Interviewer: The binder covers a surface of helices and loops on a Streptomyces protein containing a pyrroline-5-carboxylate reductase catalytic N-terminal domain.

The target sequence is MAAQSTIGIVGAGEIGRAVADKAVRHGHEVLIGNSRGPETLKAVVEQLGPKARAVTAEEAAQPDLVFLAIPFSAVPDLTSLTDWSGKVVVDTTNQFAAANPWRGRYDVGDLTGSEWVAERLPGARIVKAFNSLFAAFIAADPQHEEGRQVVFYAGDDADAKAAVAALLDQFGFAALDLGGLREGGRLMQLDGPLSARHFLLQDAG

The starting design, a 68-residue minibinder, is MYKLDLKGLNKEDVEKLEEKAEEIGADIYFIPDPSGPKPSGIELYEEDAEEHYKILKELADKLREANK

The two are predicted to dock like this:
């Protein structure tokens, strides 16, 4: 029997809910939280079903595997949320300057977006994934007639990447490793060549 | 949950929707579009979401009409 891990999801927007839905459908317990509190997420957990629980953001950050599904600009608020040391943290963010994406890009200097995130979550093992897909593609059956939906991932910790890749495989995605947070992040982050593009991995036969 | 479509609205229109949301205390969540800077929509799912959605939708409809 495969171990059932509890997955934390910080953020209850479309991306957070799509990941939560995939996780619940594949047998995981999900703790989902936002900044407003669990009472605001009643409709969300009713839609997700009994394996999902509405919790505080702090409680959602306690599992060993946590998805960040919040605006990029809110990441600094998470620094003191938990002890991030050793956690696998999936960064689904895009470096918009504000919650309203139309207000522009955040200038991260010489860093990639996920390197910037990593600096604010000390000890976390950051893996970038899901940032370039519309929530509908995350929620949909990854298996299409022409192939499987690709999800790229990037990170600097081999064990964290293996854990995320295993999760992506479980969800049915074609997980493709882009390397570290710098080189892979440049490819998949906002405005990178792979951003906002959807790929199907064709079966070799 | 309620989704407000932003089709036909320009950047200044969306800023007016943000201002109205702050005025009425609405919790709004932008739905990013990874292919470009314009968000695809605004989502409301909090307890007062229906009432807030109706107010914001009325403003959005007025703004769209003004753009014609």
């Amino acid at each position: 029997m495969a171990a059932q891990s509890t997955i934390g999801i910080v953020g209850a927007g479309e991306i957070g809910r799509a990941v939560a839905d995939k996780a619940v459908r594949h047998g995981h317990e999900v703790l989902i939280g936002n900044s407003r509190g669990p009472e605001t997420l009643k409709a969300v957990v009713e839609q997700l079903g009994p394996k999902a629980r509405a919790v505080t953001a702090e409680e959602a950050a306690q599992p060993d595997l946590v998805f960040l599904a919040i605006p990029f600009s809110a990441v600094p608020d998470l620094t003191s949320l938990t002890d991030w040391s050793g956690k696998v943290v999936v960064d689904t963010t895009n470096q918009f300057a504000a919650a309203n994406p139309w207000r522009g890009r955040y200038d991260v200097g010489d860093l990639t977006g996920s390197e910037w995130v990593a600096e604010r979550l000390p000890g976390a093992r950051i893996v970038k994934a899901f940032n370039s897909l519309f929530a509908a593609f995350i929620a949909a059956d990854p298996q299409h007639e022409e192939g499987r939906q690709v999800v790229f991932y990037a990170g600097d910790d081999a064990d964290a990447k293996a854990a995320v890749a295993a999760l992506l495989d479980q969800f049915g995605f074609a997980a493709l490793d882009l390397g570290g947070l710098r080189e892979g992040g440049r490819l998949m982050q906002l405005d990178g060549p792979l951003s906002a593009r959807h790929f199907l991995l064709q079966d070799a036969g | 949950m309620y989704k407000l479509d932003l089709k036909g609205l320009n950047k200044e229109d969306v800023e007016k929707l943000e201002e109205k949301a702050e005025e009425i205390g609405a919790d709004i969540y932008f739905i990013p579009d990874p292919s470009g800077p314009k968000p695809s929509g605004i989502e409301l799912y909090e307890e007062d979401a229906e009432e807030h959605y109706k107010i914001l939708k009325e403003l959005a409809d007025k703004l769209r009409e003004a753009n014609k």

What does that surface offer?

Designer: One side has the target's charged E14, R17 and R36 beside nonpolar A12 and V44. The other has its stretch from A99 to R103, including aromatic W102, and a loop bearing F134. All structures and outcomes here are computed, with none measured in an assay.

Interviewer: Each round mutates the best binder so far, the reference. What happens with K3Y, where a first-strand lysine forms a salt bridge with the target's E14?

Designer: Computed binding is essentially unchanged, and the starting design remains the reference. Tyrosine makes no lasting contact with the target, so the salt bridge appears dispensable.

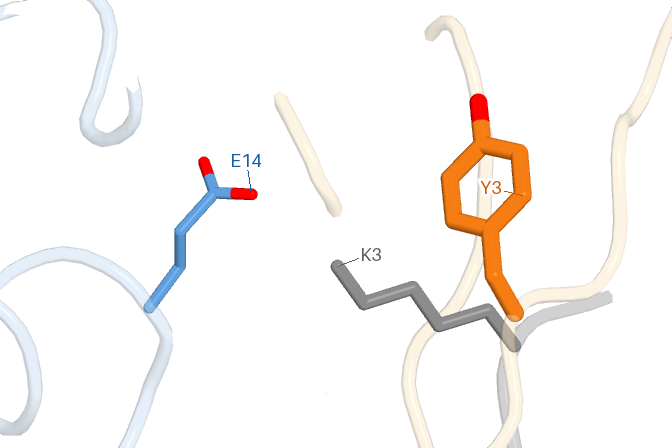
K3Y near the target's E14, with the old side chain gray, the new one orange and target residues blue. The close-ups each come from a single predicted structure, whose polar contacts are dashed; the text counts only contacts that most of the models share.

Interviewer: Next come E15N and I31V. The helix glutamate pairs with the target's R103, and the second-strand isoleucine rests against its E14.

Designer: Computed binding goes down, and both are dropped. No reliable pose emerges. Asparagine gives up the charge and valine shortens the side chain, so either could be responsible.

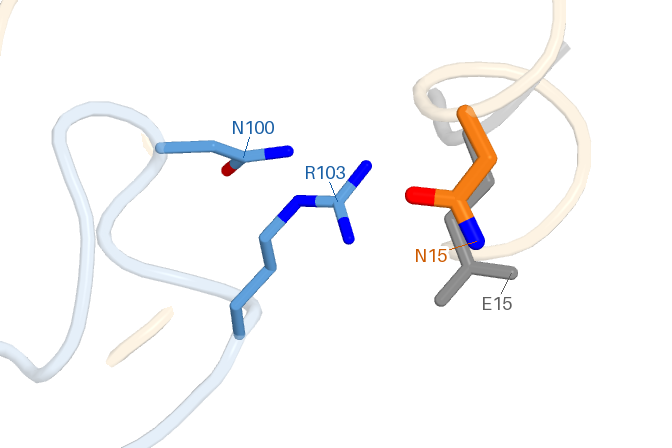
E15N with the target's N100 and R103.

Interviewer: What about F30Y with P34E? The second-strand phenylalanine lies on the target's A99, N100 and P101, and the loop proline meets its F134 and A196.

Designer: The pair is predicted to destabilize the complex and is set aside. The binder's placement is uncertain. A glutamate may sit poorly among nonpolar neighbors, but tyrosine's added hydroxyl could also matter.

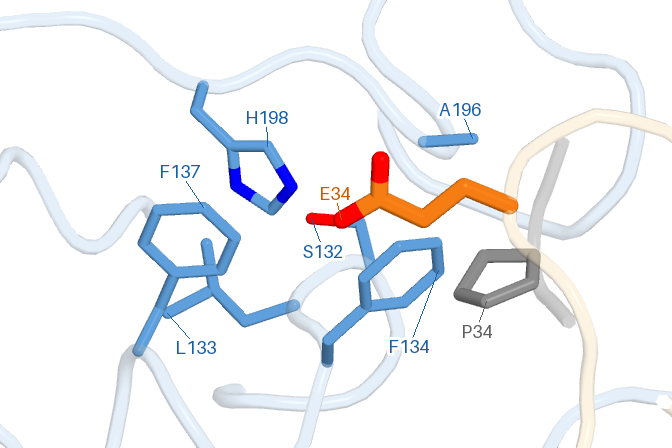
P34E, laid onto the earlier design's pose, with target residues including F134 and A196.

Interviewer: And L9W with I31E? The loop leucine only grazes the target's W102, while the isoleucine touches its E14.

Designer: Computed binding goes down sharply, leaving no trustworthy pose, and neither stays. The new glutamate might repel the target's E14, though the bulky tryptophan is also a suspect.

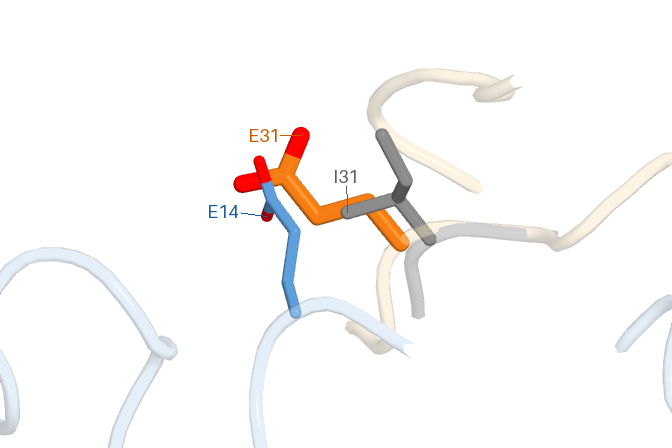
I31E beside the target's E14.

Interviewer: Take P34L, replacing the loop proline that meets the target's F134 and A196.

Designer: Computed binding goes up, and this becomes the reference. Leucine keeps both partners and reaches the target's N94, F96 and S132, while the binder's P32 also picks up F96. A longer hydrophobic side chain probably fills this recess better, without the charge that glutamate brings.

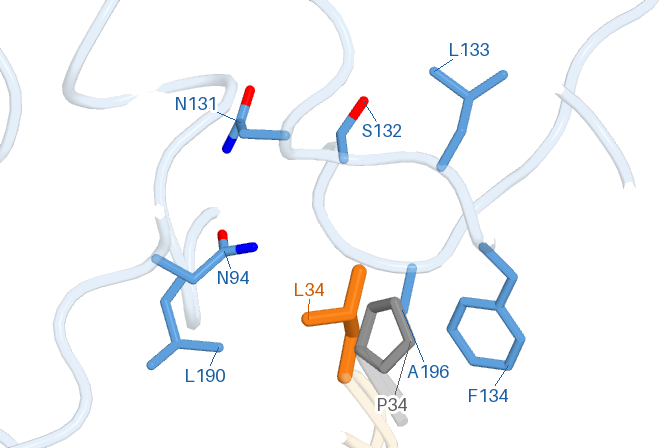
P34L among target residues including N94, S132, F134 and A196.

Interviewer: How do N10T and P37E fare? Both are in loops. The asparagine skims the target's W102, and the proline lies against it, sharing a backbone-to-backbone hydrogen bond.

Designer: Together they are predicted to destabilize the complex greatly, so the reference stands. There is no dependable pose to inspect. The proline's closer involvement makes it the likelier cause, but this round cannot separate them.

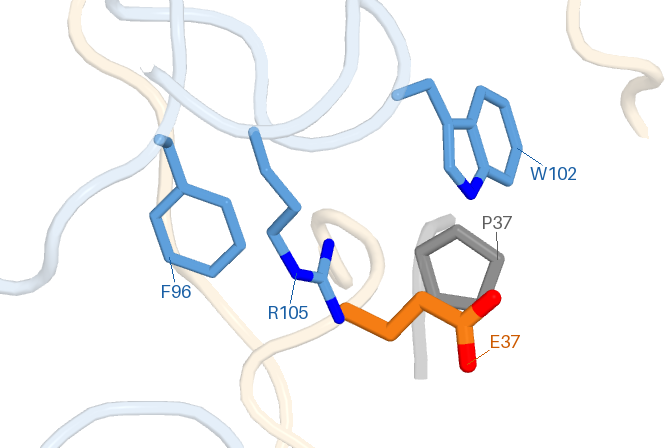
P37E with the target's F96, W102 and R105.

Interviewer: Consider P39L with Y45P. The third-strand proline contacts the target's P101 and W102, and the loop tyrosine covers its A12, L41 and V44.

Designer: Computed binding goes down steeply, and both are discarded. The pose is unresolved. Prolines often stack well on tryptophan, which leucine may not reproduce, and replacing tyrosine with proline removes an aromatic ring while constraining the backbone.

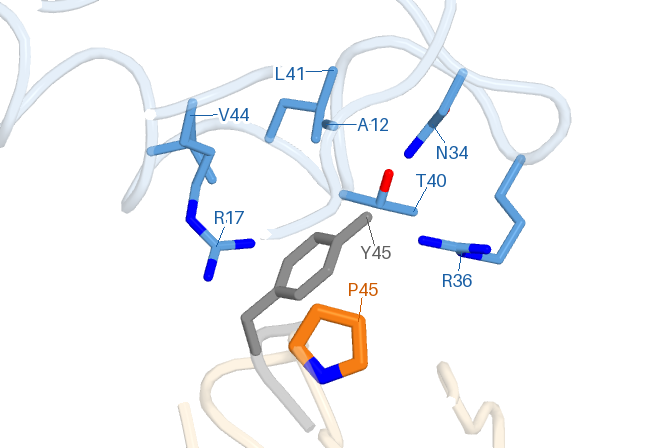
Y45P with target residues including A12, L41 and V44.

Interviewer: What does P37E do alone, at the proline that rests on the target's W102 and hydrogen bonds to its backbone?

Designer: It is predicted to destabilize the complex severely and is not kept. No convincing pose remains. This mutation is therefore enough for a large loss without N10T, perhaps because the loop needs proline's rigidity or an uncharged ring here.

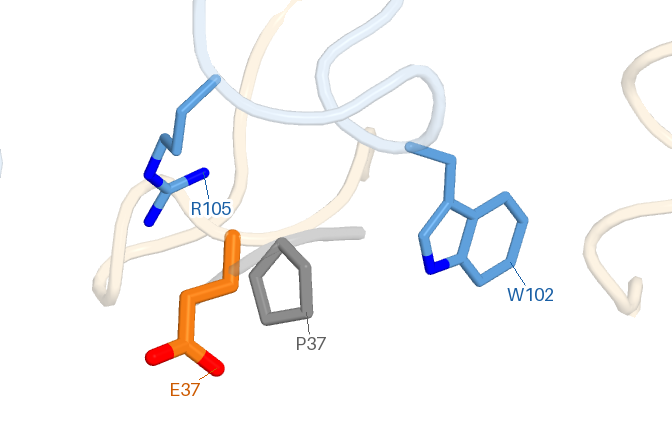
P37E near the target's W102 and R105.

Interviewer: Then there is F30W with P37D, changing the ring on the target's A99, N100 and P101 and the proline on its W102.

Designer: Computed binding goes down a long way, and the reference holds. The binder has no well-defined placement. Aspartate may share glutamate's problem, which leaves the larger ring's effect unknown.

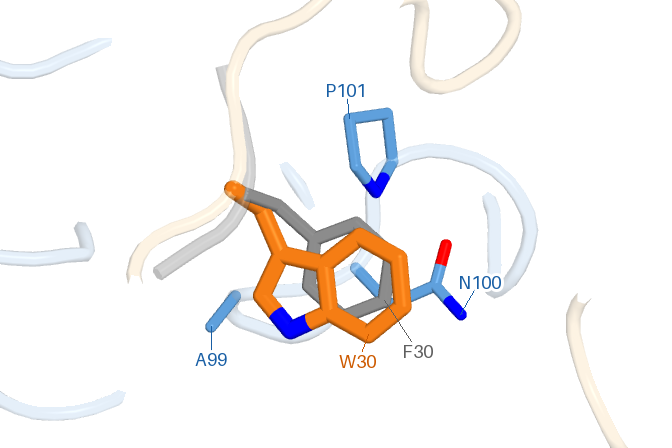
F30W with the target's A99, N100 and P101.

Interviewer: What of Y45F and E46D? The loop tyrosine covers the target's A12, L41 and V44, and the neighboring glutamate just brushes its T40.

Designer: The pair is predicted to stabilize the complex greatly, and both join L34 in the new reference. Phenylalanine keeps the target's A12 and V44 but leaves L41, and aspartate settles against T40. The binder's Y29 gains contact with the target's A12 and G13, and the binder's E15 now lies against R103. Losing a hydroxyl and shortening the acid may let the surfaces fit more closely, though neither mutation can take the credit alone.

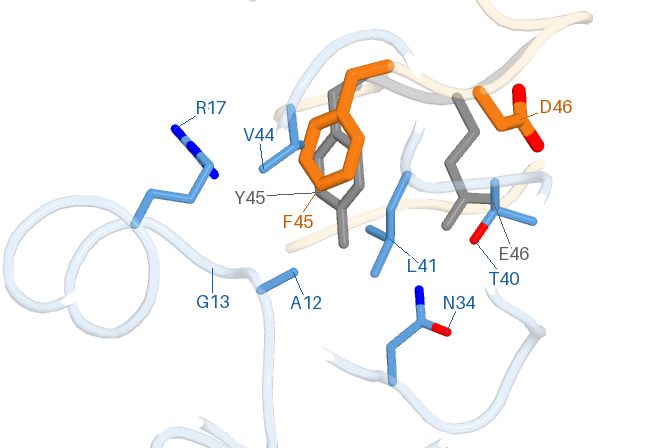
Y45F and E46D with target residues including A12, T40, L41 and V44.

Interviewer: Suppose we take Y29D and P37R. The second-strand tyrosine lies on the target's A12 and G13 and hydrogen bonds to its N34, while the proline sits on its W102.

Designer: Computed binding goes down heavily, so neither carries forward. The pose is too uncertain to read. Aspartate cannot cover the surface that tyrosine does, and arginine, like the acids, removes the proline ring. Either or both may contribute.

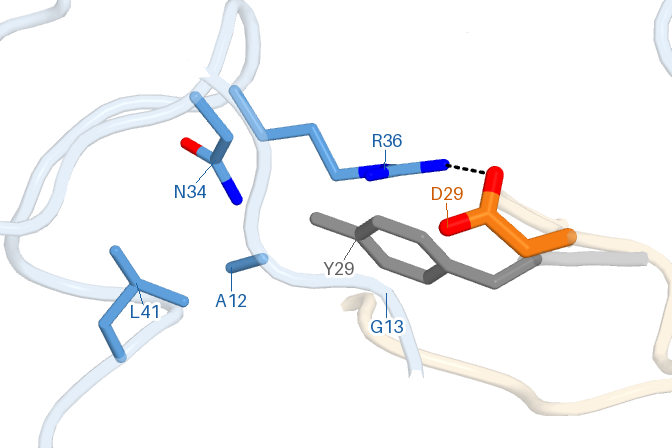
Y29D with target residues including A12, G13 and N34.

Interviewer: And N10T by itself, at the loop asparagine that skims the target's W102?

Designer: Computed binding holds about level, and the reference is unchanged. Threonine's contact is just as faint. The binder's P37 also stops resting against the target's W102, so that particular contact may matter less than it seemed.

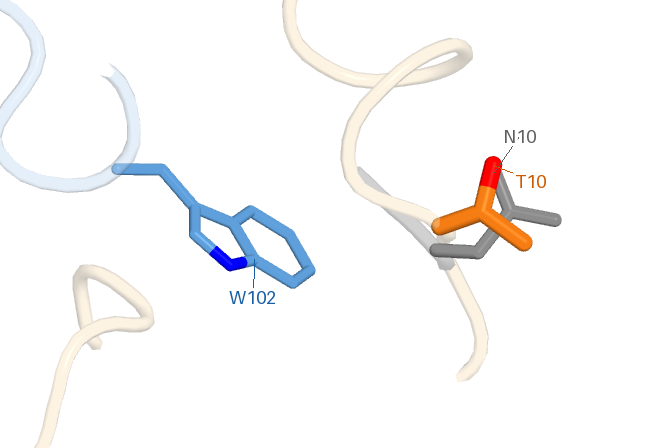
N10T near the target's W102.

Interviewer: How about I31T with P37E, replacing the isoleucine on the target's E14 and the proline on its W102?

Designer: These are predicted to destabilize the complex, and both are left behind. Threonine still touches the target's E14. Glutamate forms a salt bridge with its R105 but also approaches its negatively charged D191. The binder's E18 gains contact with the target's N100, while the binder's F30 and P32 both lose P101, and P32 loses F96 too. The salt bridge apparently cannot offset the repulsion and looser fit, though threonine may share the blame.

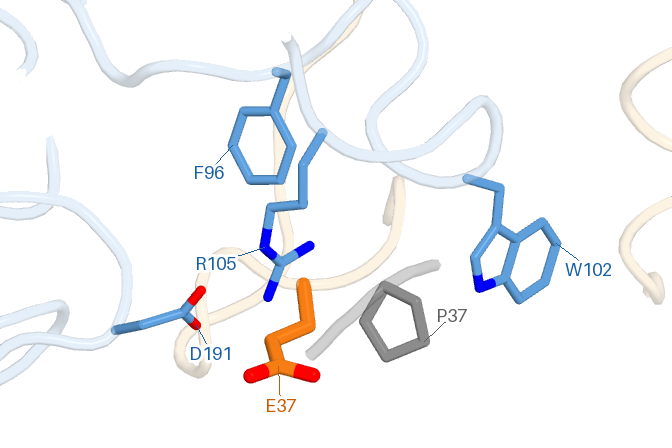
P37E with the target's F96, W102, R105 and D191.

Interviewer: Turn to K38N and E43A, both in the third strand. The lysine lies along the target's W102, and the glutamate pairs with its R17 while sitting near its like-charged E14.

Designer: Computed binding goes down dramatically, with no credible pose, and the reference stays. Asparagine lacks lysine's long chain for covering an aromatic ring, and alanine gives up the salt bridge. Any relief from repulsion seems too small to compensate.

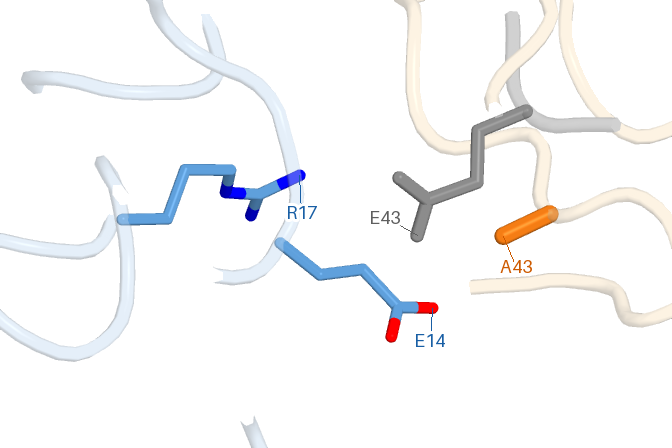
E43A with the target's E14 and R17.

Interviewer: What follows from P32I, at the second-strand proline touching the target's F96 and P101?

Designer: There is no real change in computed binding, so it is not adopted. Isoleucine keeps both partners, while the binder's L34 trades the target's F96 for L133. Either nonpolar side chain seems to serve.

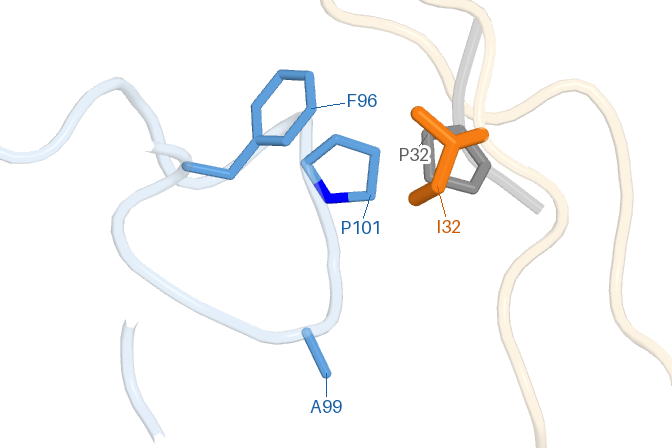
P32I with the target's F96, A99 and P101.

Interviewer: And P32I together with G36E? That is the same proline on the target's F96 and P101, plus a loop glycine with no persistent target contact.

Designer: This combination is predicted to stabilize the complex and becomes the reference. Isoleucine again keeps both partners, and glutamate makes no steady contact. The binder's D33 gains the target's F134, and the binder's E18 gains N100. The binder's F30 loses the target's P101, and the binder's P37 moves onto F96, giving up W102 and the hydrogen bond.

Since P32I alone is neutral, G36E seems to matter, by itself or through the pairing. Replacing flexible glycine may reshape the loop, but the contacts do not clearly explain the gain.

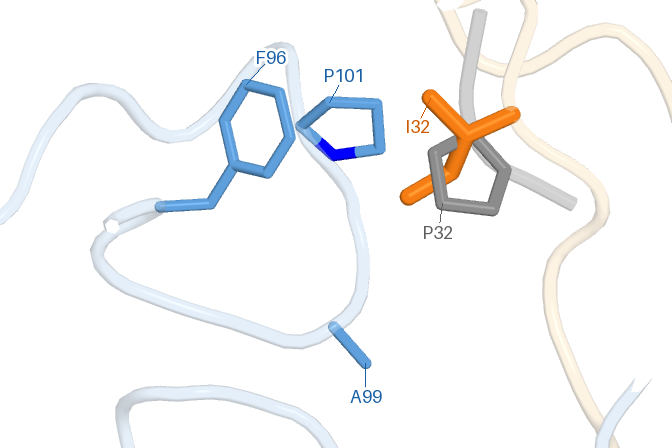
P32I, from the variant also carrying G36E, with the target's F96, A99 and P101.

Interviewer: Which design is best overall?

Designer: That one, carrying P32I, P34L, G36E, Y45F and E46D. Its computed binding is far above the start's, and its interface is predicted with confidence.

Its sequence is MYKLDLKGLNKEDVEKLEEKAEEIGADIYFIIDLSEPKPSGIELFDEDAEEHYKILKELADKLREANK

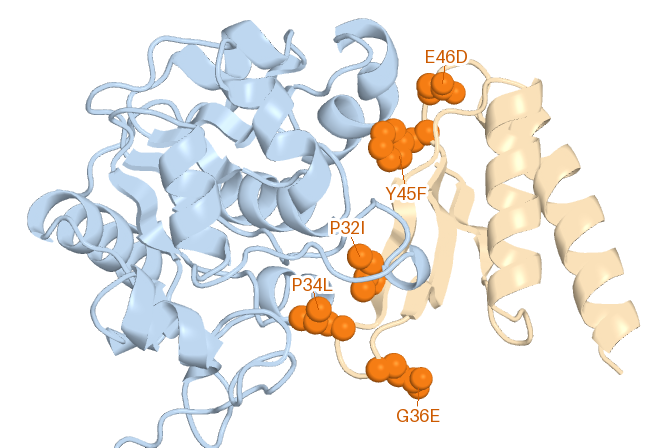
The whole final complex, with the target pale blue, the binder pale orange and side chains that differ from the start as orange spheres.

Interviewer: So what does this target want from a binder?

Designer: The predictions favor nonpolar coverage on both sides of the site. On one, leucine at binder position 34 fills the recess by the target's F96 and A196, with isoleucine or proline at 32 and F30 alongside. On the other, the binder's F45 and Y29 cover the target's A12, with D46 beside its T40. Glutamate at 36 is favored in combination with I32, perhaps for loop shape.

The modelled interface also sets the binder's K11, V14, K38 and P39 against the target's W102, and pairs the binder's E18, D27 and E43 with the target's R103, R36 and R17, respectively. Their individual contributions are untested.

Binder positions 3 and 10 tolerate the mutations tried. The clearest thing to avoid is replacing P37 with a charged residue, since every such variant lowers computed binding, even with a new salt bridge. The predictions also caution against acids at 29, 31 and 34, proline at 45, and shortening both K38 and E43, though those warnings all come from paired mutations.